# Side-chain changes in a nanobody against a bacterial ribosome-associated protein

The target is a bacterial ribosome-associated protein, or possibly one domain of it, and the binder is a 126-residue nanobody.

Target sequence: MPGMGFSYPGGVHETFVLSTDYIALCDLLKYCGVTDTGGEAKQLVAAGLVMVDGEVELRKARKIRAGQTVTGDGFEIEVEG

Starting nanobody: QVQLVESGGGLVQAGDSLRLSCAASGRTSILDKDGWFRQALGKEREFVAVIKNLNGSTYYTDSVKGRFTISRDNAKNTVYLQMNSLKPEDTAVYYCARAQGGNISLFLKGGGIDYWGQGTQVTVSS

Folding the sequences together gives this model.
């Protein structure tokens, strides 16, 4: 399984496979290791440093679904079903 | 693409203070963790202190708590380690380290470090 979801040095680059219909944006960031805590994830989102499908997202609990891509400085998460 | 340069090491007597500096050049992210490790002669490199750029949270190894303080000057892209009440046991080469992302528990174990400085010697005589 090398290569799929492989993290590069200096960041988080992976594919997240949903086990549910969606995941809240801040939970996704924590589960993928972008931040250490949910509070840090909420801080990152509130600061406008997280994009969903190329657009800045400010809603911490934005529902993220299969087919969406979550990005920022040092991370890229492709969400799949 | 990132360089870390330590300074401030030297020879001091027990009880003295030193301040180490780690100047970073190149790209910086709010997700960066910057910290210090040290390696005494004949021993493995060990974690000393870390600060998160995101929120300023700090973590210290037990043997330095209350004596060492890590801080960051964002304008200068520089991390400091203020070392007070130095003991002979603090003698080591001190290395600055940066992790770009990753979790804190991995950093504390010396994992996920993307950049290391060259090291600066601190020698504490009794």
């Amino acid at each position: 399984m090398p290569g799929m979801g492989f993290s590069y040095p200096g960041g988080v680059h992976e594919t997240f496979v949903l086990s549910t219909d969606y995941i809240a944006l801040c939970d996704l960031l924590k589960y993928c290791g972008v931040t250490d805590t949910g509070g840090e994830a909420k801080q990152l989102v509130a600061a406008g440093l997280v994009m969903v499908d190329g657009e800045v997202e400010l809603r911490k609990a934005r529902k993220i679904r299969a087919g969406q891509t979550v990005t920022g400085d040092g991370f890229e998460i492709e969400v799949e079903g | 693409q990132v360089q870390l340069v330590e300074s401030g090491g030297g020879l001091v007597q027990a009880g003295d203070s030193l301040r180490l500096s780690c100047a970073a050049s190149g790209r910086t992210s709010i997700l960066d963790k910057d910290g210090w490790f040290r390696q005494a002669l004949g021993k493995e490199r060990e974690f000393v202190a870390v600060i998160k750029n995101l929120n300023g949270s700090t973590y210290y190894t037990d043997s330095v708590k209350g004596r060492f303080t890590i801080s960051r000057d964002n304008a200068k892209n520089t991390v400091y380690l203020q070392m007070n009440s130095l003991k002979p046991e603090d003698t080591a080469v001190y290395y600055c380290a940066r992790a770009q992302g990753g979790n804190i528990s991995l950093f504390l174990k010396g994992g996920g470090i993307d950049y290391w400085g060259q090291g600066t010697q601190v020698t504490v005589s009794s």

The site on the target combines acidic residues (D36, E40, D73), a hydrophobic patch (V34, L44, L49, F75) and loop glycines (G10, G11, G33, G74). Numbering is sequential along each chain and follows no antibody scheme.

All structures and binding outcomes here come from computation rather than experiment. Each mutant is made from, and compared with, the best design so far, called the baseline, and its changes are discarded unless stated otherwise.

## S29T, L31E and G102K

In the binder's CDR1, L31 rests against target V34, L44 and F75, and S29 grazes target D73. In CDR3, G102 brushes target G33 and D36. Predicted affinity after S29T, L31E and G102K stands far below that of the baseline. No reliable pose emerges, plausibly because glutamate brings a charge into a hydrophobic patch.

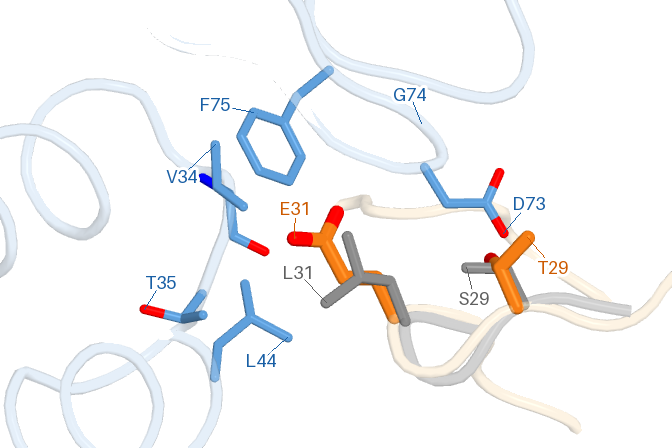
L31E and S29T near target V34, L44, D73 and F75, with old side chains gray, new ones orange and target residues blue. Only one of the repeated predictions is pictured each time, with dashes for its possible hydrogen bonds; the discussion ignores those that don't recur across predictions.

## L31F and I104V

L31F enlarges the same leucine, while I104V shortens a CDR3 residue that lies against target D36 and hydrogen-bonds to it through the binder's backbone. The pair is expected to leave the binder binding far less tightly. The complex is not confidently placed; the ring may fit the patch poorly, although neither change is isolated.

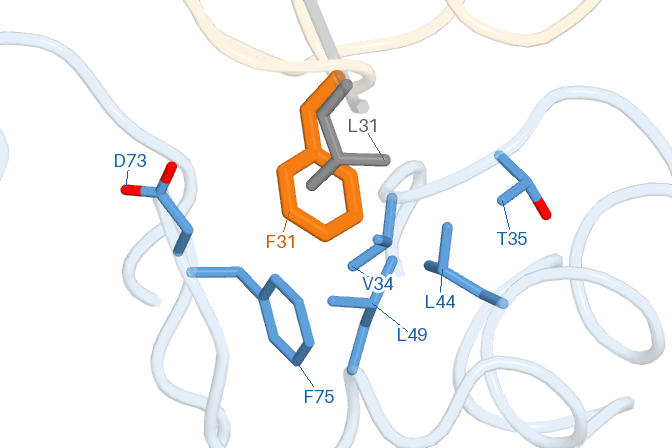
L31F beside target V34, L44, L49 and F75.

## S57K and N103R

Binder S57, in CDR2, has no steady contact, and N103, in CDR3, only grazes target D36. S57K with N103R is predicted to strengthen binding, and both enter the baseline. R103 lies against target G33 and hydrogen-bonds to the backbone of target Y31, while K57 still finds no lasting partner. Arginine's reach is a likely reason, though either added positive charge could suit this acidic site.

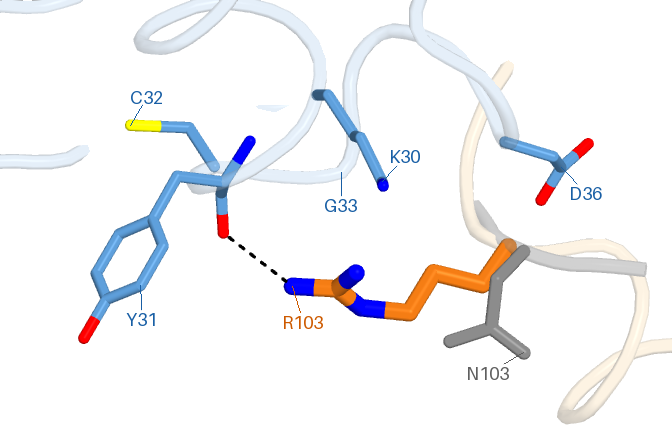
N103R beside target K30, Y31, G33 and D36.

## L54Q, D114E and Y115F

Binder L54, in CDR2, leans on target E40 and Q43, its backbone hydrogen-bonding to the latter. In CDR3, D114 skims target P9 and G10, and Y115 skims target P9. In this model, L54Q, D114E and Y115F appear to leave the binder worse at binding. Q54 bonds to the backbone of target E40 but loses Q43, E114 meets target Y8 and G10, and F115 has no steady contact. Losing target Q43 may outweigh the gains.

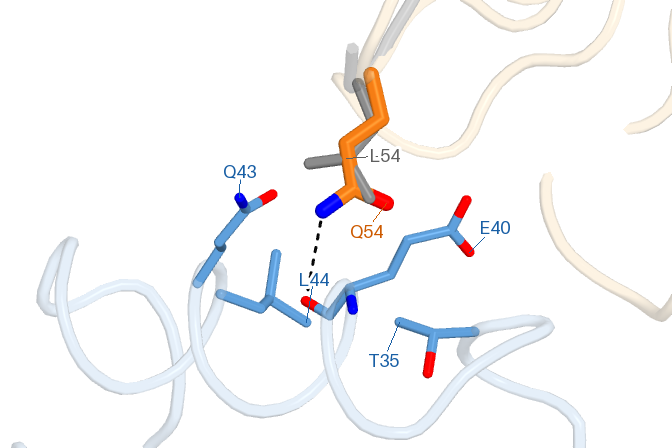
L54Q beside target E40, Q43 and L44.

## K52L and I104G

K52L replaces a CDR2 lysine that forms salt bridges with target D36 and E40, and I104G removes the side chain resting on target D36. Assessed for binding, this mutant is predicted to hold the target far less strongly than the baseline. It has no dependable pose. Leucine cannot pair with the acids, and glycine may loosen CDR3.

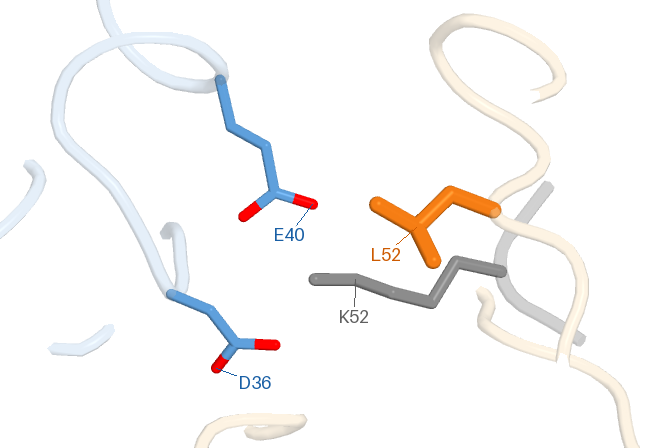
K52L beside target D36 and E40.

## L31F, G102D and Y115R

Binder L31 now sits against target L44 and F75, G102 brushes target V12, G33 and D36, and Y115 skims target P9. L31F, G102D and Y115R may render the binder far less potent in modelled binding. No pose is trustworthy. The ring again comes under suspicion, and the new aspartate could repel target D36.

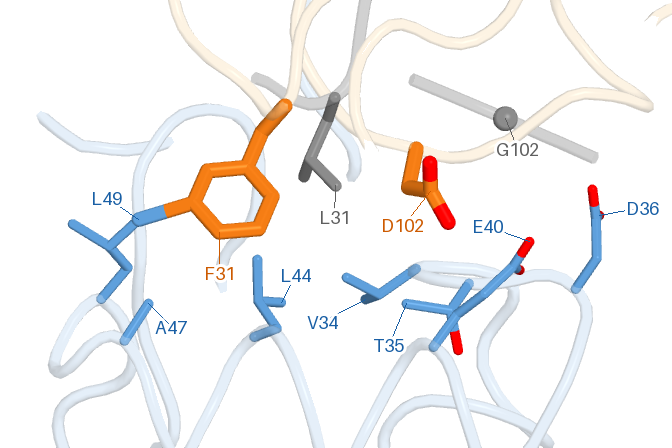
L31F and G102D near target V34, D36, L44 and L49.

## I30L and Q100E

Binder I30, in CDR1, contacts target L49, and Q100, in CDR3, shares a backbone hydrogen bond with target G11. Computed affinity after I30L and Q100E stands below that of the baseline. Both interactions persist and E100 adds contact with target G10, so the contacts do not explain the decline.

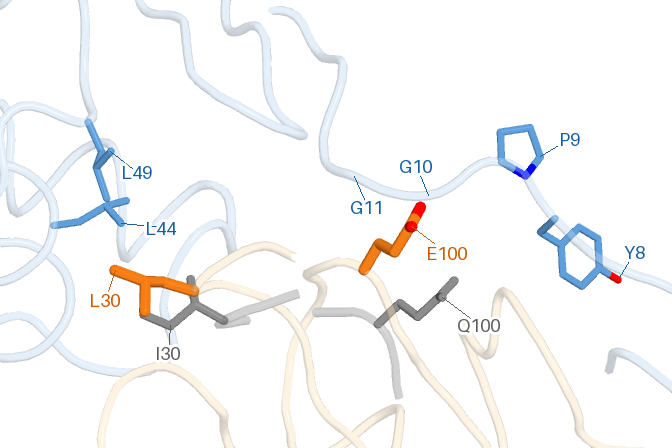
Q100E and I30L near target G10, G11 and L49.

## N55R, I104R and D114L

Binder N55, in CDR2, hydrogen-bonds to target E40, I104 holds target D36, and D114 skims target P9 and G10. N55R, I104R and D114L probably leave the binder binding far less tightly, by this prediction. No convincing pose is found. Two long arginines may crowd the acids despite their complementary charge.

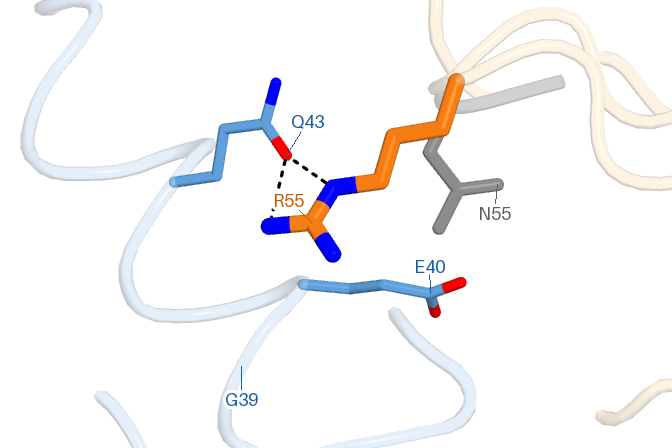
N55R beside target G39, E40 and Q43.

## Q100R and R103N

Q100R alters the binder residue paired with target G11, and R103N withdraws the arginine from target Y31 and G33. Together they weaken predicted binding. R100 only grazes target G11 and G74, and N103 target G33 and D36, although binder G102 gains a backbone bond with target G33. The hydrogen bonds lost at either changed position could be responsible.

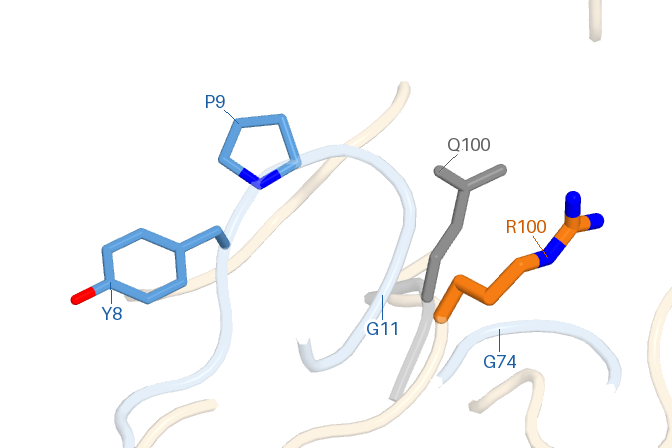
Q100R beside target Y8, P9, G11 and G74.

## R27Y, I104F and Y115F

Binder R27, in CDR1, forms a salt bridge with target D73 and leans on target Y8; I104 holds target D36, and Y115 skims target P9. In this model, R27Y, I104F and Y115F appear to make binding worse. Y27 keeps both partners but trades the salt bridge for a hydrogen bond, F104 retains only its backbone bond, and F115 loses contact. Lost charge pairing and packing may both matter.

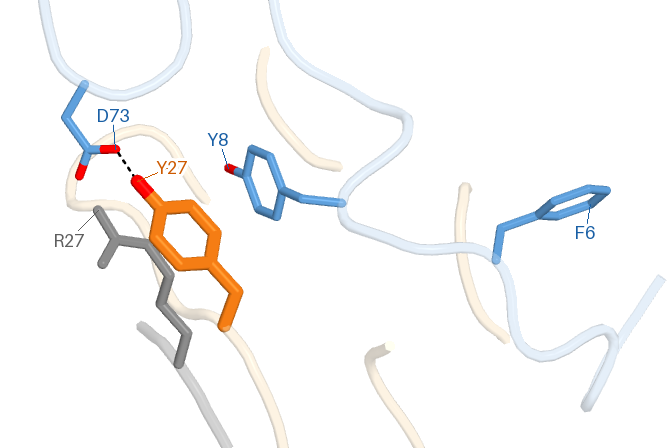
R27Y beside target F6, Y8 and D73.

## I30W, N55L and D114N

I30W enlarges the binder residue on target L49, N55L replaces a hydrogen-bond donor to target E40, and D114N removes a charge near target P9 and G10. The mutant is computed to bind far less strongly than the baseline. W30 still meets target L49, L55 rests on target E40 and Q43, and N114 has no steady partner. Binder L54 and Q100 lose their backbone bonds to target Q43 and G11, which probably outweighs new contacts with target L44 and K30.

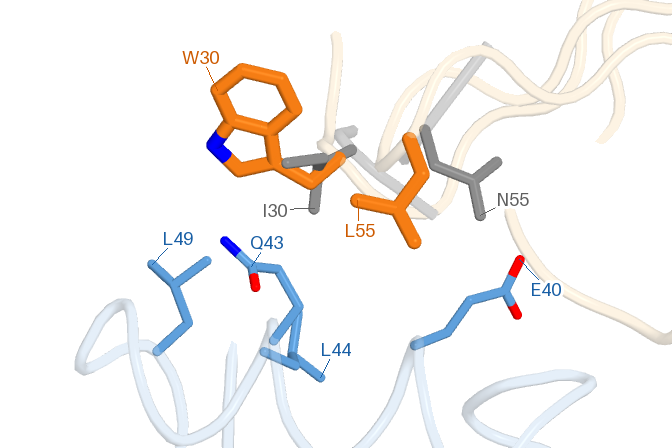
N55L and I30W near target E40, Q43, L44 and L49.

## L31I and Q100R

Binder L31 lies against target L44 and F75, and Q100 pairs with the backbone of target G11. L31I and Q100R may render the binder more potent in predicted binding, and both are carried forward. I31 contacts target V34, L44 and G74, and R100 target G11 and G74. Binder S29, G102 and D114 also engage target D73, G33 and G10 more closely, respectively. Isoleucine's branching may seat the loops better, or R100 may help when R103 is present.

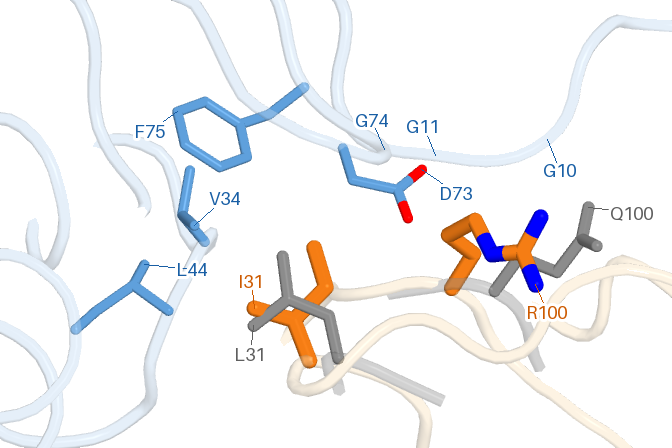
L31I and Q100R near target G11, V34, L44 and G74.

## I31L and R103S

I31L restores leucine at the binder position facing target V34, L44 and G74, while R103S shortens the residue reaching target Y31 and G33. Predicted affinity stands far below that of the baseline. L31 stays on the patch, but S103 only grazes target D36, and binder S29 and R100 lose their hold on target D73 and G11. Serine's short reach and a shifted CDR1 are both plausible causes.

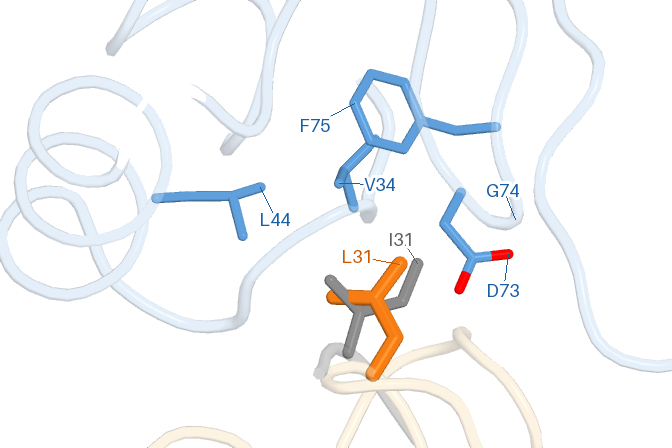
I31L beside target V34, L44, G74 and F75.

## R27H, N55I and R100Q

Binder R27 bridges to target D73, N55 bonds to target E40, and R100 rests on target G11 and G74. R27H, N55I and R100Q are expected to leave the binder binding far less tightly. H27 hydrogen-bonds to target D73 without a salt bridge, and I55 merely presses against target E40. Q100 bonds to target G11, but this apparently cannot offset poorer pairing with both acids and lost packing on target G33 and Q43.

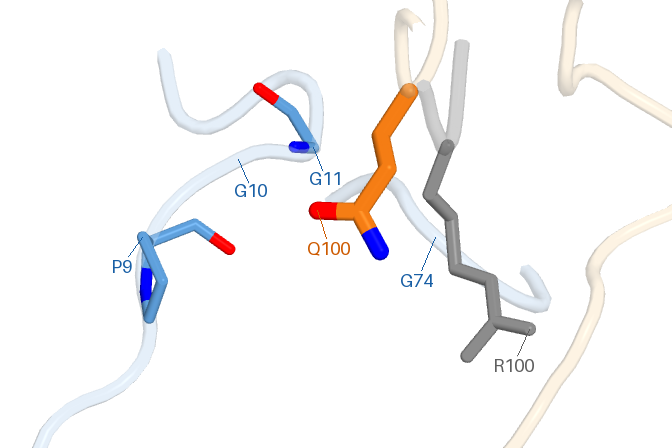
R100Q beside target P9, G10, G11 and G74.

## S29G, K33H and N53Q

Binder S29 hydrogen-bonds to the backbone of target D73, K33 in CDR1 forms a salt bridge with target D36, and N53 in CDR2 has no steady contact. S29G, K33H and N53Q strengthen predicted binding and join the baseline. G29 and H33 barely reach those partners, and Q53 remains free. Binder I30 gains a backbone bond to target D73, while binder R100 and G102 lose some contacts. Glycine may let CDR1 settle differently, but the contacts explain the gain poorly.

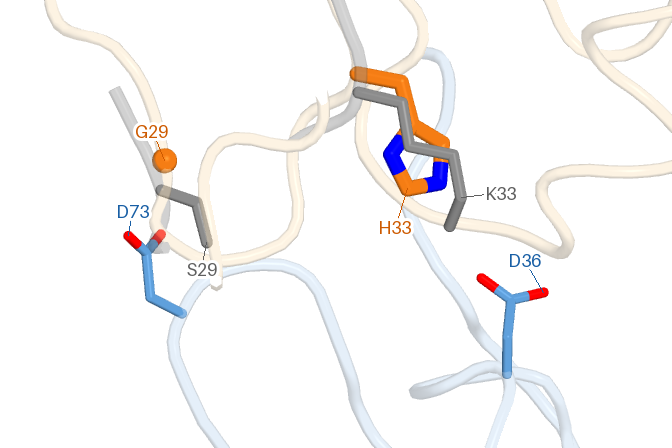
S29G and K33H near target D73 and D36.

## N55H, G102L and R103Y

Binder N55 bonds to target E40, G102 brushes target V12, G33 and D36, and R103 now bonds to the backbones of target K30 and Y31. In this model, N55H, G102L and R103Y appear to leave the binder far worse at binding. No pose is reliable. Leucine may crowd the loop, and tyrosine is unlikely to reproduce arginine's hydrogen bonding.

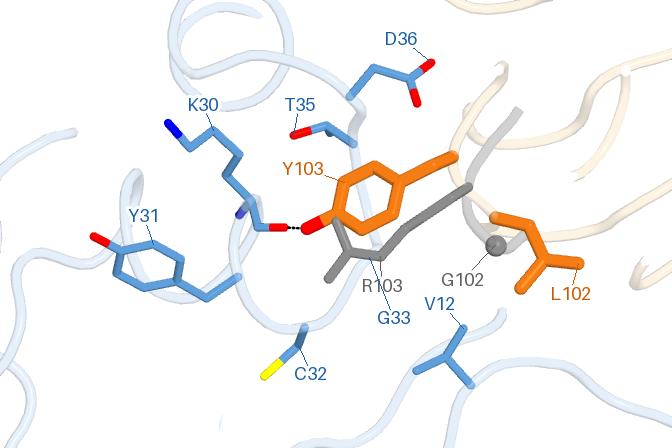
R103Y and G102L near target V12, K30, Y31 and G33.

## R103S and I104V

R103S shortens the binder residue reaching target K30, Y31 and G33, and I104V trims its neighbor on target D36. This mutant is predicted to bind far less strongly than the baseline. V104 keeps both interactions with target D36, whereas S103 only grazes that residue, which points to the lost arginine as the likelier cause.

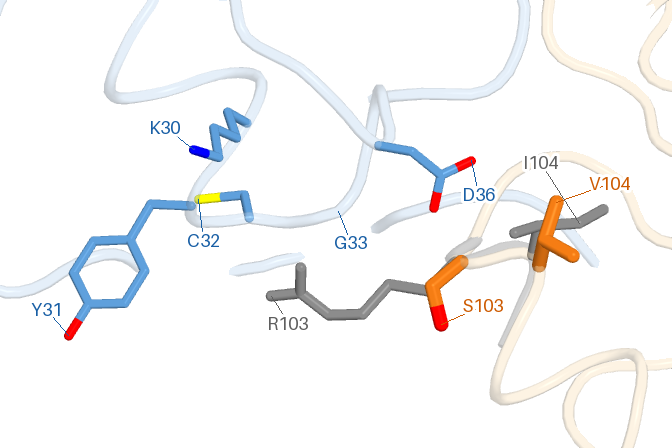
R103S and I104V near target K30, Y31, G33 and D36.

## G102S and D114M

Binder G102 lightly touches target V12, G33 and D36, and D114 skims target P9, G10 and G11. G102S and D114M may render the binder far less potent in computed binding. S102 grazes only target G33, M114 and R100 settle on target G10 and G11, and binder I30 loses its bond to target D73. These modest shifts hardly explain so large a drop; the loop may need glycine's flexibility.

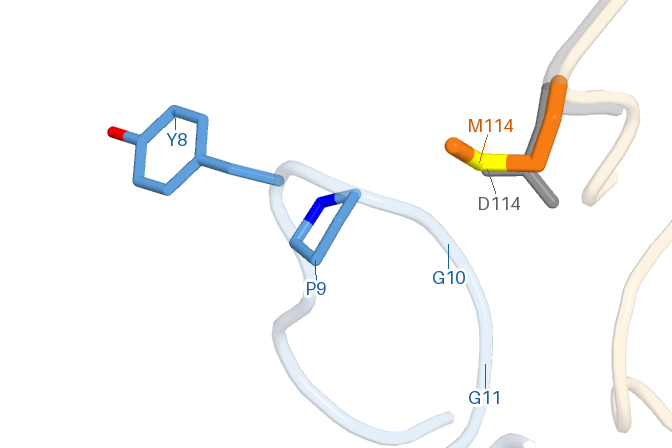
D114M beside target Y8, P9, G10 and G11.

## K52R, G102N and Y115W

Binder K52 bridges target D36 and E40, G102 brushes target V12, G33 and D36, and Y115 skims target P9. Predicted affinity after K52R, G102N and Y115W stands far below that of the baseline. No credible pose results. Charge is conserved, so added bulk or altered loop shape is the likelier reason.

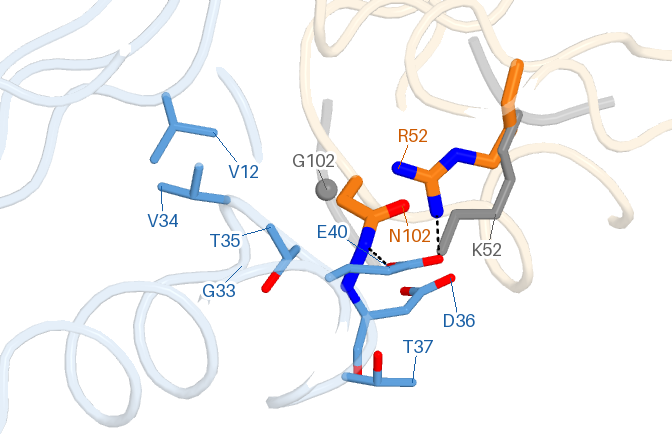
G102N and K52R near target V12, G33, D36 and E40.

## The resulting design and what the target favors

The best design carries S29G, L31I, K33H, N53Q, S57K, Q100R and N103R. It is predicted to bind far better than the starting nanobody, through a confidently modelled interface.

Final sequence: QVQLVESGGGLVQAGDSLRLSCAASGRTGIIDHDGWFRQALGKEREFVAVIKQLNGKTYYTDSVKGRFTISRDNAKNTVYLQMNSLKPEDTAVYYCARARGGRISLFLKGGGIDYWGQGTQVTVSS

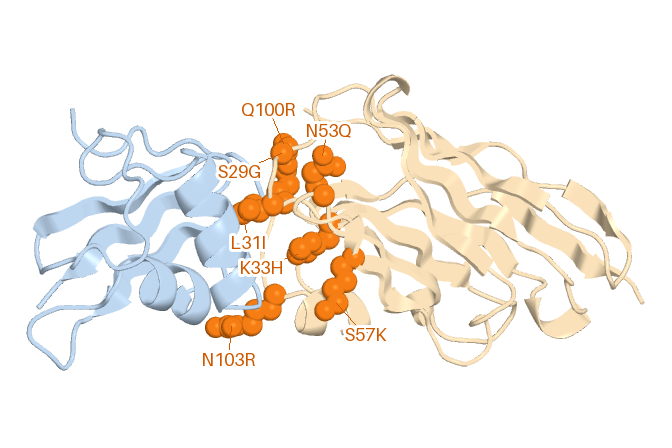
The final complex, with the target pale blue, the binder pale orange and side chains that differ from the start as orange spheres.

Because the changes come in groups, preferences at single positions are inferences. In CDR1, the predictions favor medium-sized aliphatic side chains on the hydrophobic patch, with I30 on target L49 and I31 on target V34, L44, G74 and F75, beside a salt bridge from R27 to target D73. In CDR2, they favor K52 between target D36 and E40, N55 as a hydrogen-bond donor to target E40, and L54 with its backbone bonded to target Q43.

In CDR3, they favor arginines along the target's backbone: R103 bonds to target K30 and Y31, and R100, in the final model, lies on target Y8 and G10 with a backbone bond to target G11. Glycine is preferred at binder position 102, and I104 holds target D36.

The predictions disfavor charge or aromatic bulk on the hydrophobic patch, any tested side chain at binder position 102, short residues at 103, and replacement of binder R27, K52, N55, I104 or D114. Not every salt bridge appears necessary, since the best design does without that of binder K33.